# Binding a mixed surface on a DUF7674 protein

A surface that mixes acidic side chains, exposed backbone and hydrophobic patches poses a problem of compensation. Polar groups give up water when a binder covers them and need new partners in return, while nonpolar patches need side chains of matching shape. Here an 84-residue minibinder, built on two helices, faced such a surface on a DUF7674 domain-containing protein. All structures and binding outcomes below were predicted by computation, and none was measured.

Target sequence: MTHLQEEWEHLMLARLEDRFPVFDHVYELDDDLVYVRYGGFGSFVQAVIHLATHGSEIEDSLHIQIIKSAYTDRRRLEQELRRIFQFVEELFQDSDERTRDILNCCIFEALMGSKTAEKVLFQYVSAEIAAYYKSIHW

Starting binder: MSEEEIRELIREVIRLEEIVRAIFREFLSEVLPLIRNAPDEEEREFYRDLYNIFFSLRIRTRRFLKEIFDALLEIYIILKRRNQ

Each step made one or more swaps in the parent sequence, meaning the best binder up to that point, and was compared with it. Target residues are labelled as such, and all others belong to the binder.

## Step 1: L32K+E74D

Leu32, on helix 1, rested against target Trp138. Glu74, on helix 2, touched target Leu62 and hydrogen-bonded to its backbone. In the prediction, L32K+E74D appeared to boost binding, and the result became the parent sequence.

Lys32 had no lasting contact in this model. Asp74 kept the old interactions and added hydrogen bonds to the backbone and side chain of target His63. The shorter acid probably fitted this spot better, although neither swap was tested alone.

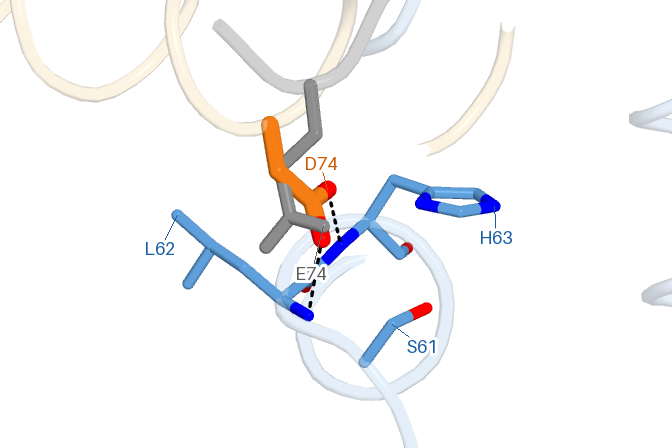
E74D beside target Ser61, Leu62 and His63, with the old side chain gray, the new one orange and target residues blue. In every panel, a dashed line is a polar contact in that particular model; the description keeps to bonds found in a majority of the models.

## Step 2: E18S

Glu18, on helix 1, only grazed target Tyr35. The short version for E18S was likely no change in predicted binding, so the parent sequence stayed. Ser18 found no steady partner, suggesting that the glutamate had contributed little.

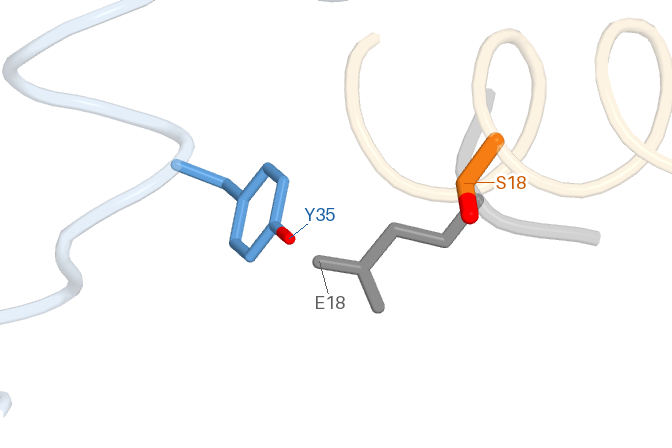
E18S near target Tyr35.

## Step 3: R81I

Arg81, late in helix 2, lay against target Ile66. Grafting R81I onto the parent sequence left its modelled grip about the same, and the swap was not kept. Ile81 made no persistent contact, so the packing at this edge seemed dispensable.

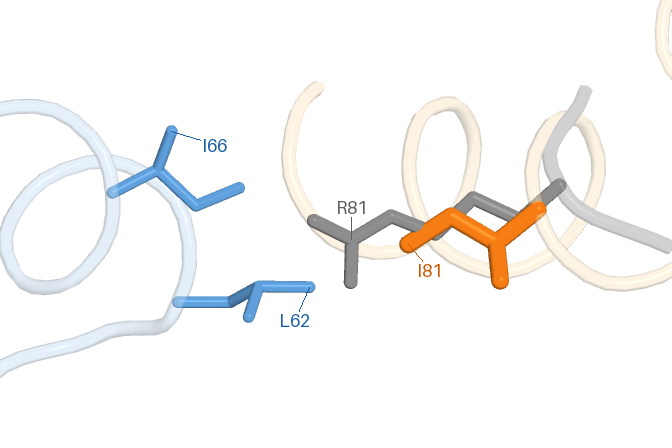
R81I near target Leu62 and Ile66.

## Step 4: Y51T+F69M

On helix 2, Tyr51 touched target Trp138, and Phe69 covered target Gly39 and Gly40. In this binder, Y51T+F69M reduced predicted binding and was dropped.

The complex could not be modelled reliably, so the new contacts were unknown. Rings offer broad faces to a tryptophan or to backbone left exposed by glycines, and losing either ring could have been responsible.

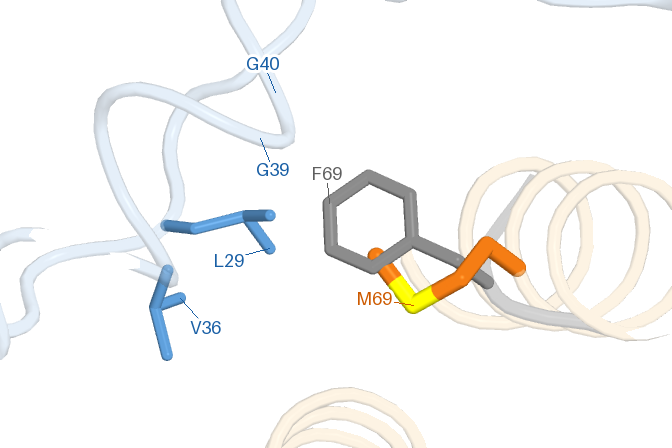
F69M with target Leu29, Val36, Gly39 and Gly40.

## Step 5: D70G+D74E

Asp70, on helix 2, hydrogen-bonded to target Ser43 and touched target His63. One turn along, Asp74 bonded to target Leu62 and His63. The computed effect of D70G+D74E on binding was strongly unfavorable, and the pair was rejected.

No dependable bound structure emerged. Glycine removed a hydrogen-bonding side chain and may have destabilized the helix, while glutamate undid the earlier shortening. Their shares of the loss could not be separated.

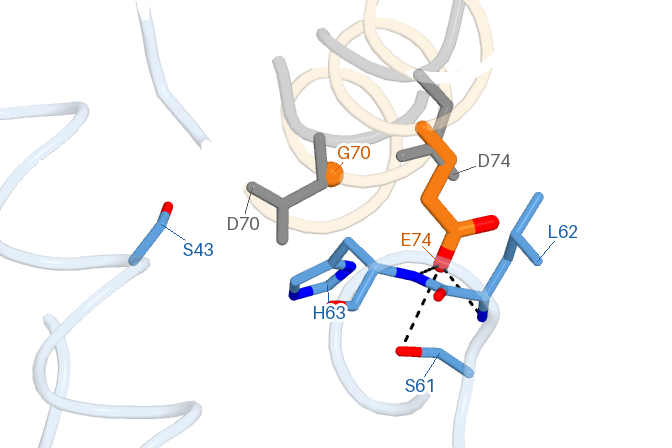
D70G+D74E with target Ser43, Ser61, Leu62 and His63.

## Step 6: R11K

Arg11, on helix 1, formed a salt bridge with target Asp31 and touched target Leu33. With R11K swapped in, the design was predicted to bind much like the parent sequence, which was retained. Lys11 preserved the salt bridge, suggesting that either positive side chain could serve.

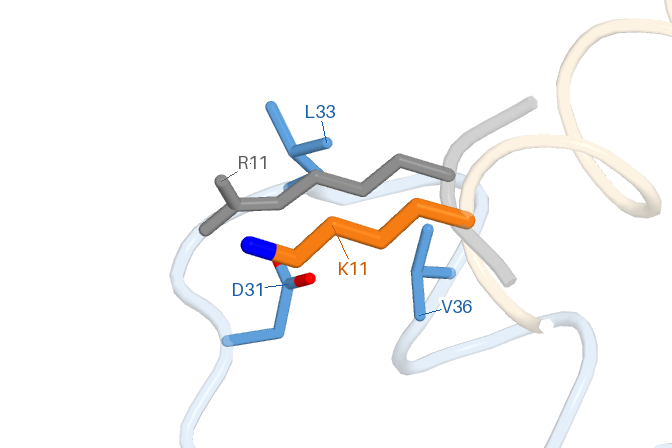
R11K with target Asp31, Leu33 and Val36.

## Step 7: R81Y

Arg81, still against target Ile66, was changed to tyrosine. In the prediction, R81Y appeared to compromise binding and was discarded. Tyr81 only brushed target Ile66. Since isoleucine had lost that contact without penalty, the contacts did not explain the decline.

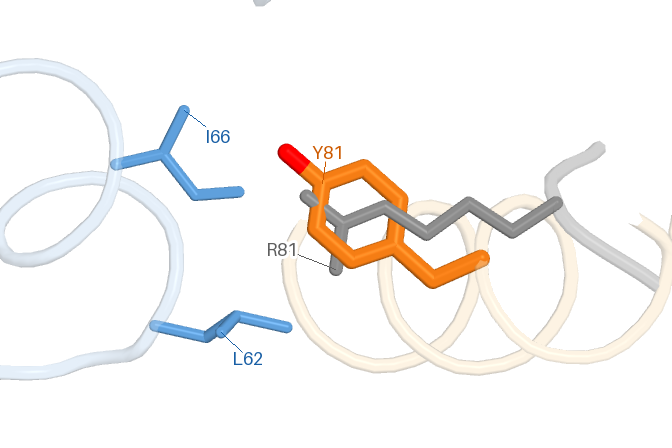
R81Y near target Leu62 and Ile66.

## Step 8: R11Q

A neutral amide replaced Arg11, the salt-bridge partner of target Asp31. In short, R11Q likely meant worse binding by the prediction, so arginine stayed.

Gln11 still touched target Leu33 but offered target Asp31 only a hydrogen bond. Given that lysine had been tolerated, the missing positive charge was the probable cause.

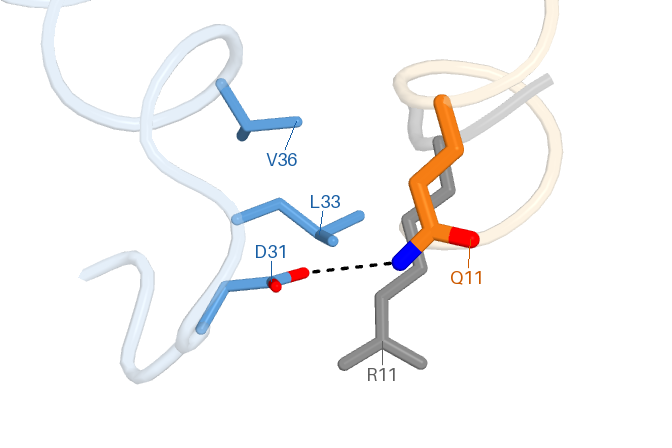
R11Q with target Asp31, Leu33 and Val36.

## Step 9: R21Y

Arg21, on helix 1, leaned on target Cys105. Grafting R21Y onto the parent sequence improved its modelled grip, and the swap was carried forward.

Tyr21 lay against target Asn104, Cys105 and Glu109 and hydrogen-bonded to target Asp101. Tyrosine plausibly suited this mixed patch because its ring covered surface while its hydroxyl could satisfy a polar neighbor.

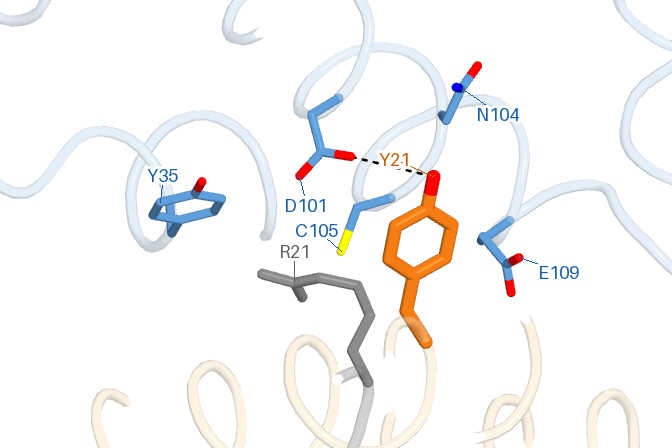
R21Y among target Tyr35, Asp101, Asn104, Cys105 and Glu109.

## Step 10: I59E

Ile59, on helix 2, sat against target Met112 and Gly113. In this binder, I59E reduced computed binding and was not adopted.

Glu59 scarcely reached target Gly113, and Tyr21 and Phe55 also lost contacts. A carboxylate is costly to remove from water, which probably made it a poor substitute beside methionine.

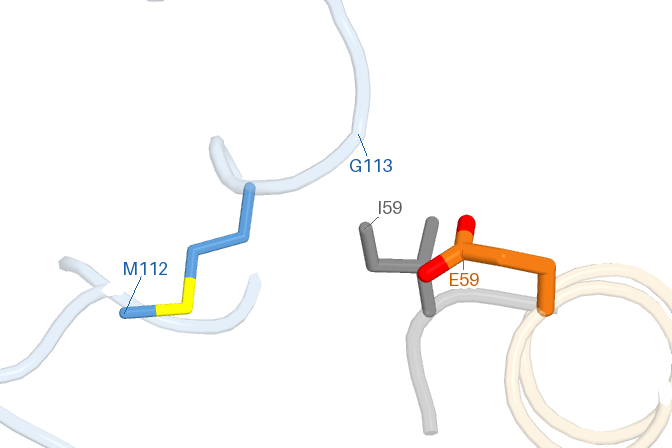
I59E beside target Met112 and Gly113.

## Step 11: K32M+Y76L

In the current parent sequence, Lys32 touched target Trp138 and hydrogen-bonded to the backbone of target Ser135. Tyr76, on helix 2, rested on target Leu29. The predicted effect of K32M+Y76L was essentially null, and neither swap was kept.

Met32 retained the tryptophan contact, while Leu76 only skimmed target Glu28 and Leu29. The lost hydrogen bond and ring seemed nonessential, though opposing effects could have cancelled.

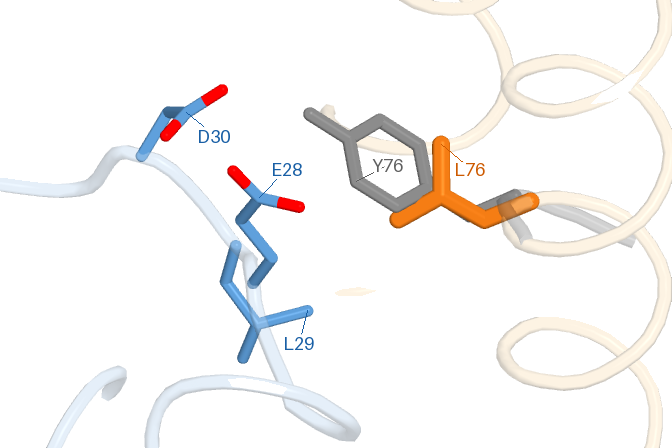
Y76L near target Glu28, Leu29 and Asp30.

## Step 12: R11H+L73Y

Arg11 paired with target Asp31, and Leu73, on helix 2, touched target Tyr27 and His63. With R11H+L73Y swapped in, the design ended up a far weaker binder in the prediction and was rejected.

His11 made a hydrogen bond in place of the salt bridge. Tyr73 bonded to the backbone of target Tyr27 and Glu28 but left target His63, and Arg62 lost its salt bridge with target Glu109. Lost charge pairing, extra bulk at position 73, or both may have outweighed the new bonds.

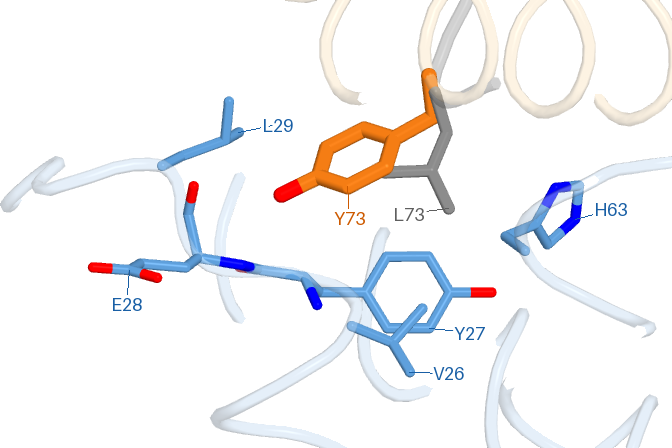
L73Y with target Val26, Tyr27, Glu28, Leu29 and His63.

## Step 13: I78V

Ile78, on helix 2, contacted target Leu62. As modelled, I78V appeared to be neutral, and the parent sequence stood. The smaller valine kept only a faint contact, suggesting that close packing here mattered little.

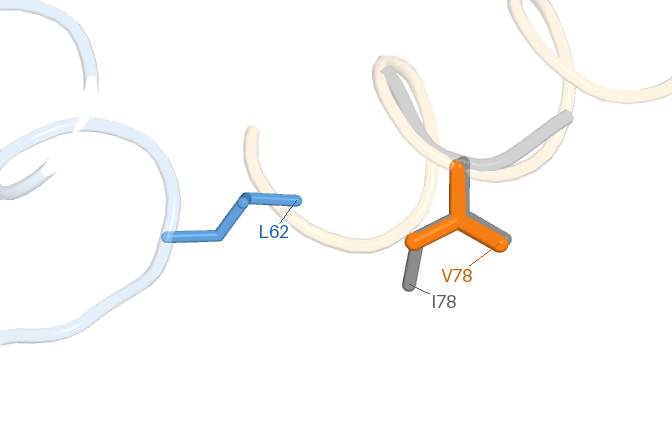
I78V beside target Leu62.

## Step 14: K32N

Lys32, which reached target Ser135 and Trp138, became asparagine. The short version for K32N was likely worse predicted binding, so lysine remained.

Asn32 held neither contact. Leucine, lysine and methionine had each reached the tryptophan in some model, so asparagine probably lacked the necessary nonpolar reach.

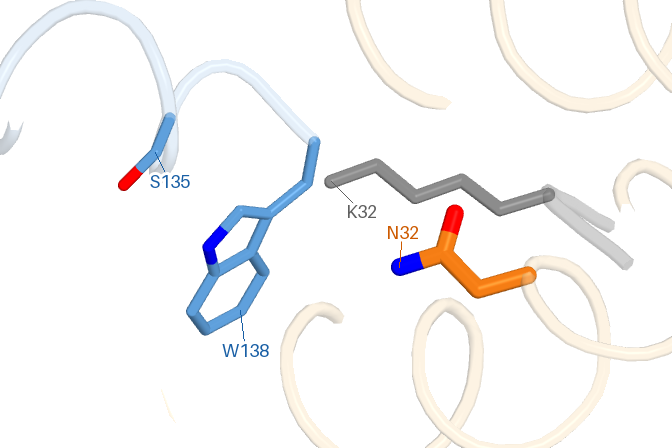
K32N near target Ser135 and Trp138.

## Step 15: I14V+E17W

On helix 1, Ile14 nestled against target Tyr35, Val36 and Gly39, whereas Glu17 had no regular partner. Grafting I14V+E17W onto the parent sequence loosened its predicted grip, and the pair was dropped.

Val14 lost target Gly39, while Trp17 reached target Gly39, Cys105 and Cys106. Contacts also shifted at Tyr21, Arg58 and Ile59. The large ring may have disturbed the fit, or the smaller valine may have left a gap.

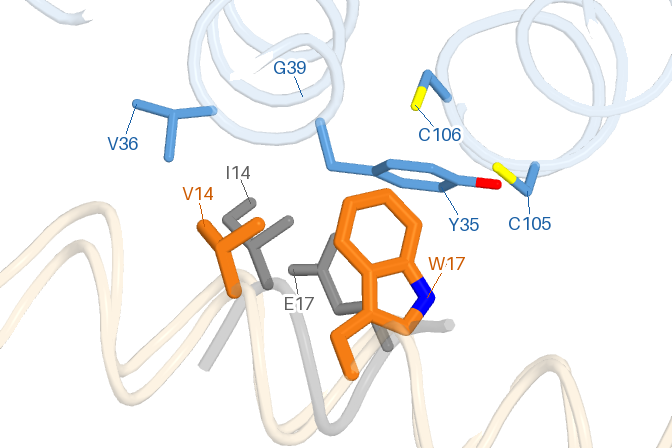
I14V+E17W with target Tyr35, Val36, Gly39, Cys105 and Cys106.

## Step 16: D74F

Asp74 hydrogen-bonded to the backbone of target Leu62 and His63 and to the histidine's side chain. In this binder, D74F sharply reduced predicted binding and was rejected.

The binder could no longer be placed with confidence. Phenylalanine is bulky and its side chain cannot make those bonds, so this single swap pointed to position 74 as a polar anchor.

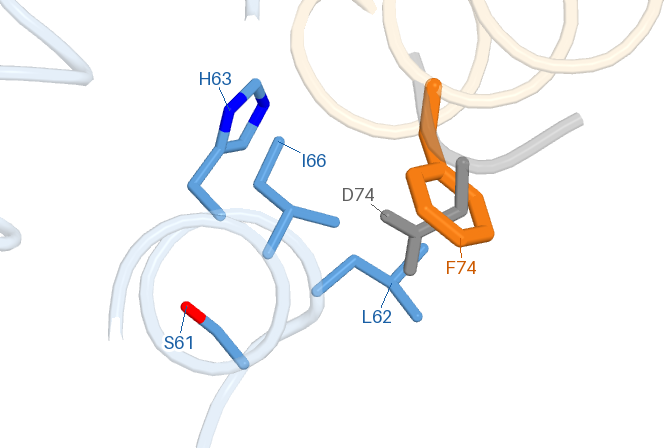
D74F with target Ser61, Leu62, His63 and Ile66.

## Step 17: E18R

Glu18 by now rested against target Tyr35. The computed effect of E18R on binding was favorable, and it entered the parent sequence.

Arg18 touched the same tyrosine and formed no salt bridge, so its contacts did not explain the gain. Serine had been neutral in an earlier parent, which argued against simple removal of the acid. Added positive charge near an acidic surface may have helped.

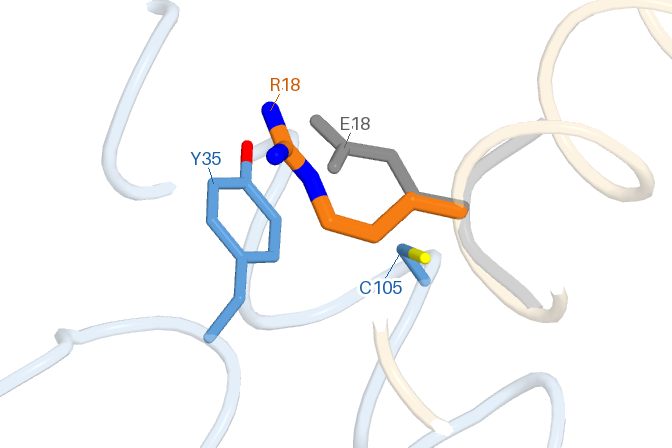
E18R near target Tyr35 and Cys105.

## Step 18: R58K+D70N

On helix 2, Arg58 formed a salt bridge with target Glu109 and touched target Met112. Asp70 bonded to target Ser43 and lay against target His63. With R58K+D70N swapped in, the design ended up a stronger predicted binder, and both swaps were kept.

Lys58 preserved the salt bridge and lay against target Glu109 instead of the methionine. Asn70 retained the aspartate's contacts. Shedding a negative charge may have helped, as may the lysine's fit, but neither swap was isolated.

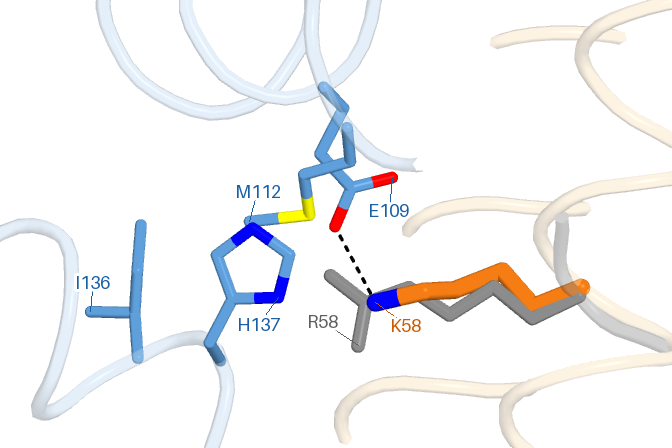
R58K with target Glu109, Met112, Ile136 and His137.

## The resulting binder

The best design carried E18R+R21Y+L32K+R58K+D70N+E74D. It was predicted to bind far better than the starting binder, and its interface was modelled with confidence.

Final sequence: MSEEEIRELIREVIRLERIVYAIFREFLSEVKPLIRNAPDEEEREFYRDLYNIFFSLKIRTRRFLKEIFNALLDIYIILKRRNQ

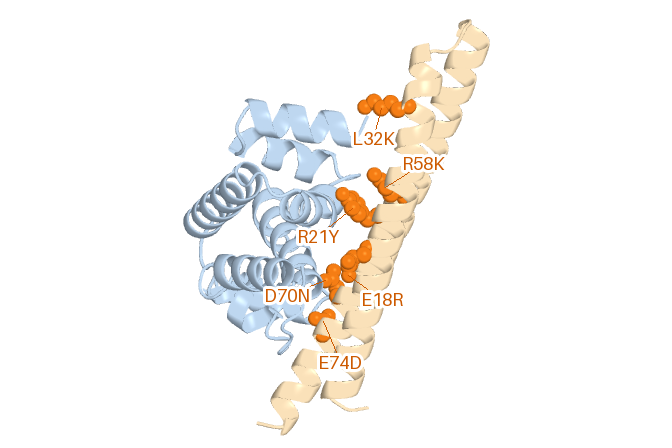
The whole final complex, with the target pale blue, the binder pale orange and side chains that differ from the start as orange spheres.

## What this target wanted from a binder

On helix 2, the predictions favored compact polar side chains: aspartate at 74 for target Leu62 and His63, and a hydrogen-bonding residue such as asparagine at 70 for target Ser43. On helix 1, they favored tyrosine at 21 for the patch around target Asp101 and Cys105.

They also favored positive charge at 11, opposite target Asp31, and arginine at 18. In the final model, Lys58 and Arg62 paired with target Glu109, Arg25 with target Asp101, and Lys80 with target Glu28, although the need for those charges was never tested.

For packing, the predictions favored a nonpolar residue at 59 and a side chain at 32 able to reach target Trp138. Ile14, Tyr51, Phe69 and Leu73 seemed worth keeping, on the evidence of paired swaps only. Positions 76, 78 and 81 tolerated smaller aliphatic residues.

The single swaps to avoid, by these predictions, were phenylalanine at 74, glutamate at 59, glutamine at 11, asparagine at 32 and tyrosine at 81. Glycine at 70 and large rings at 17 or 73 were suspect as members of unfavorable pairs, even though both rings made new contacts.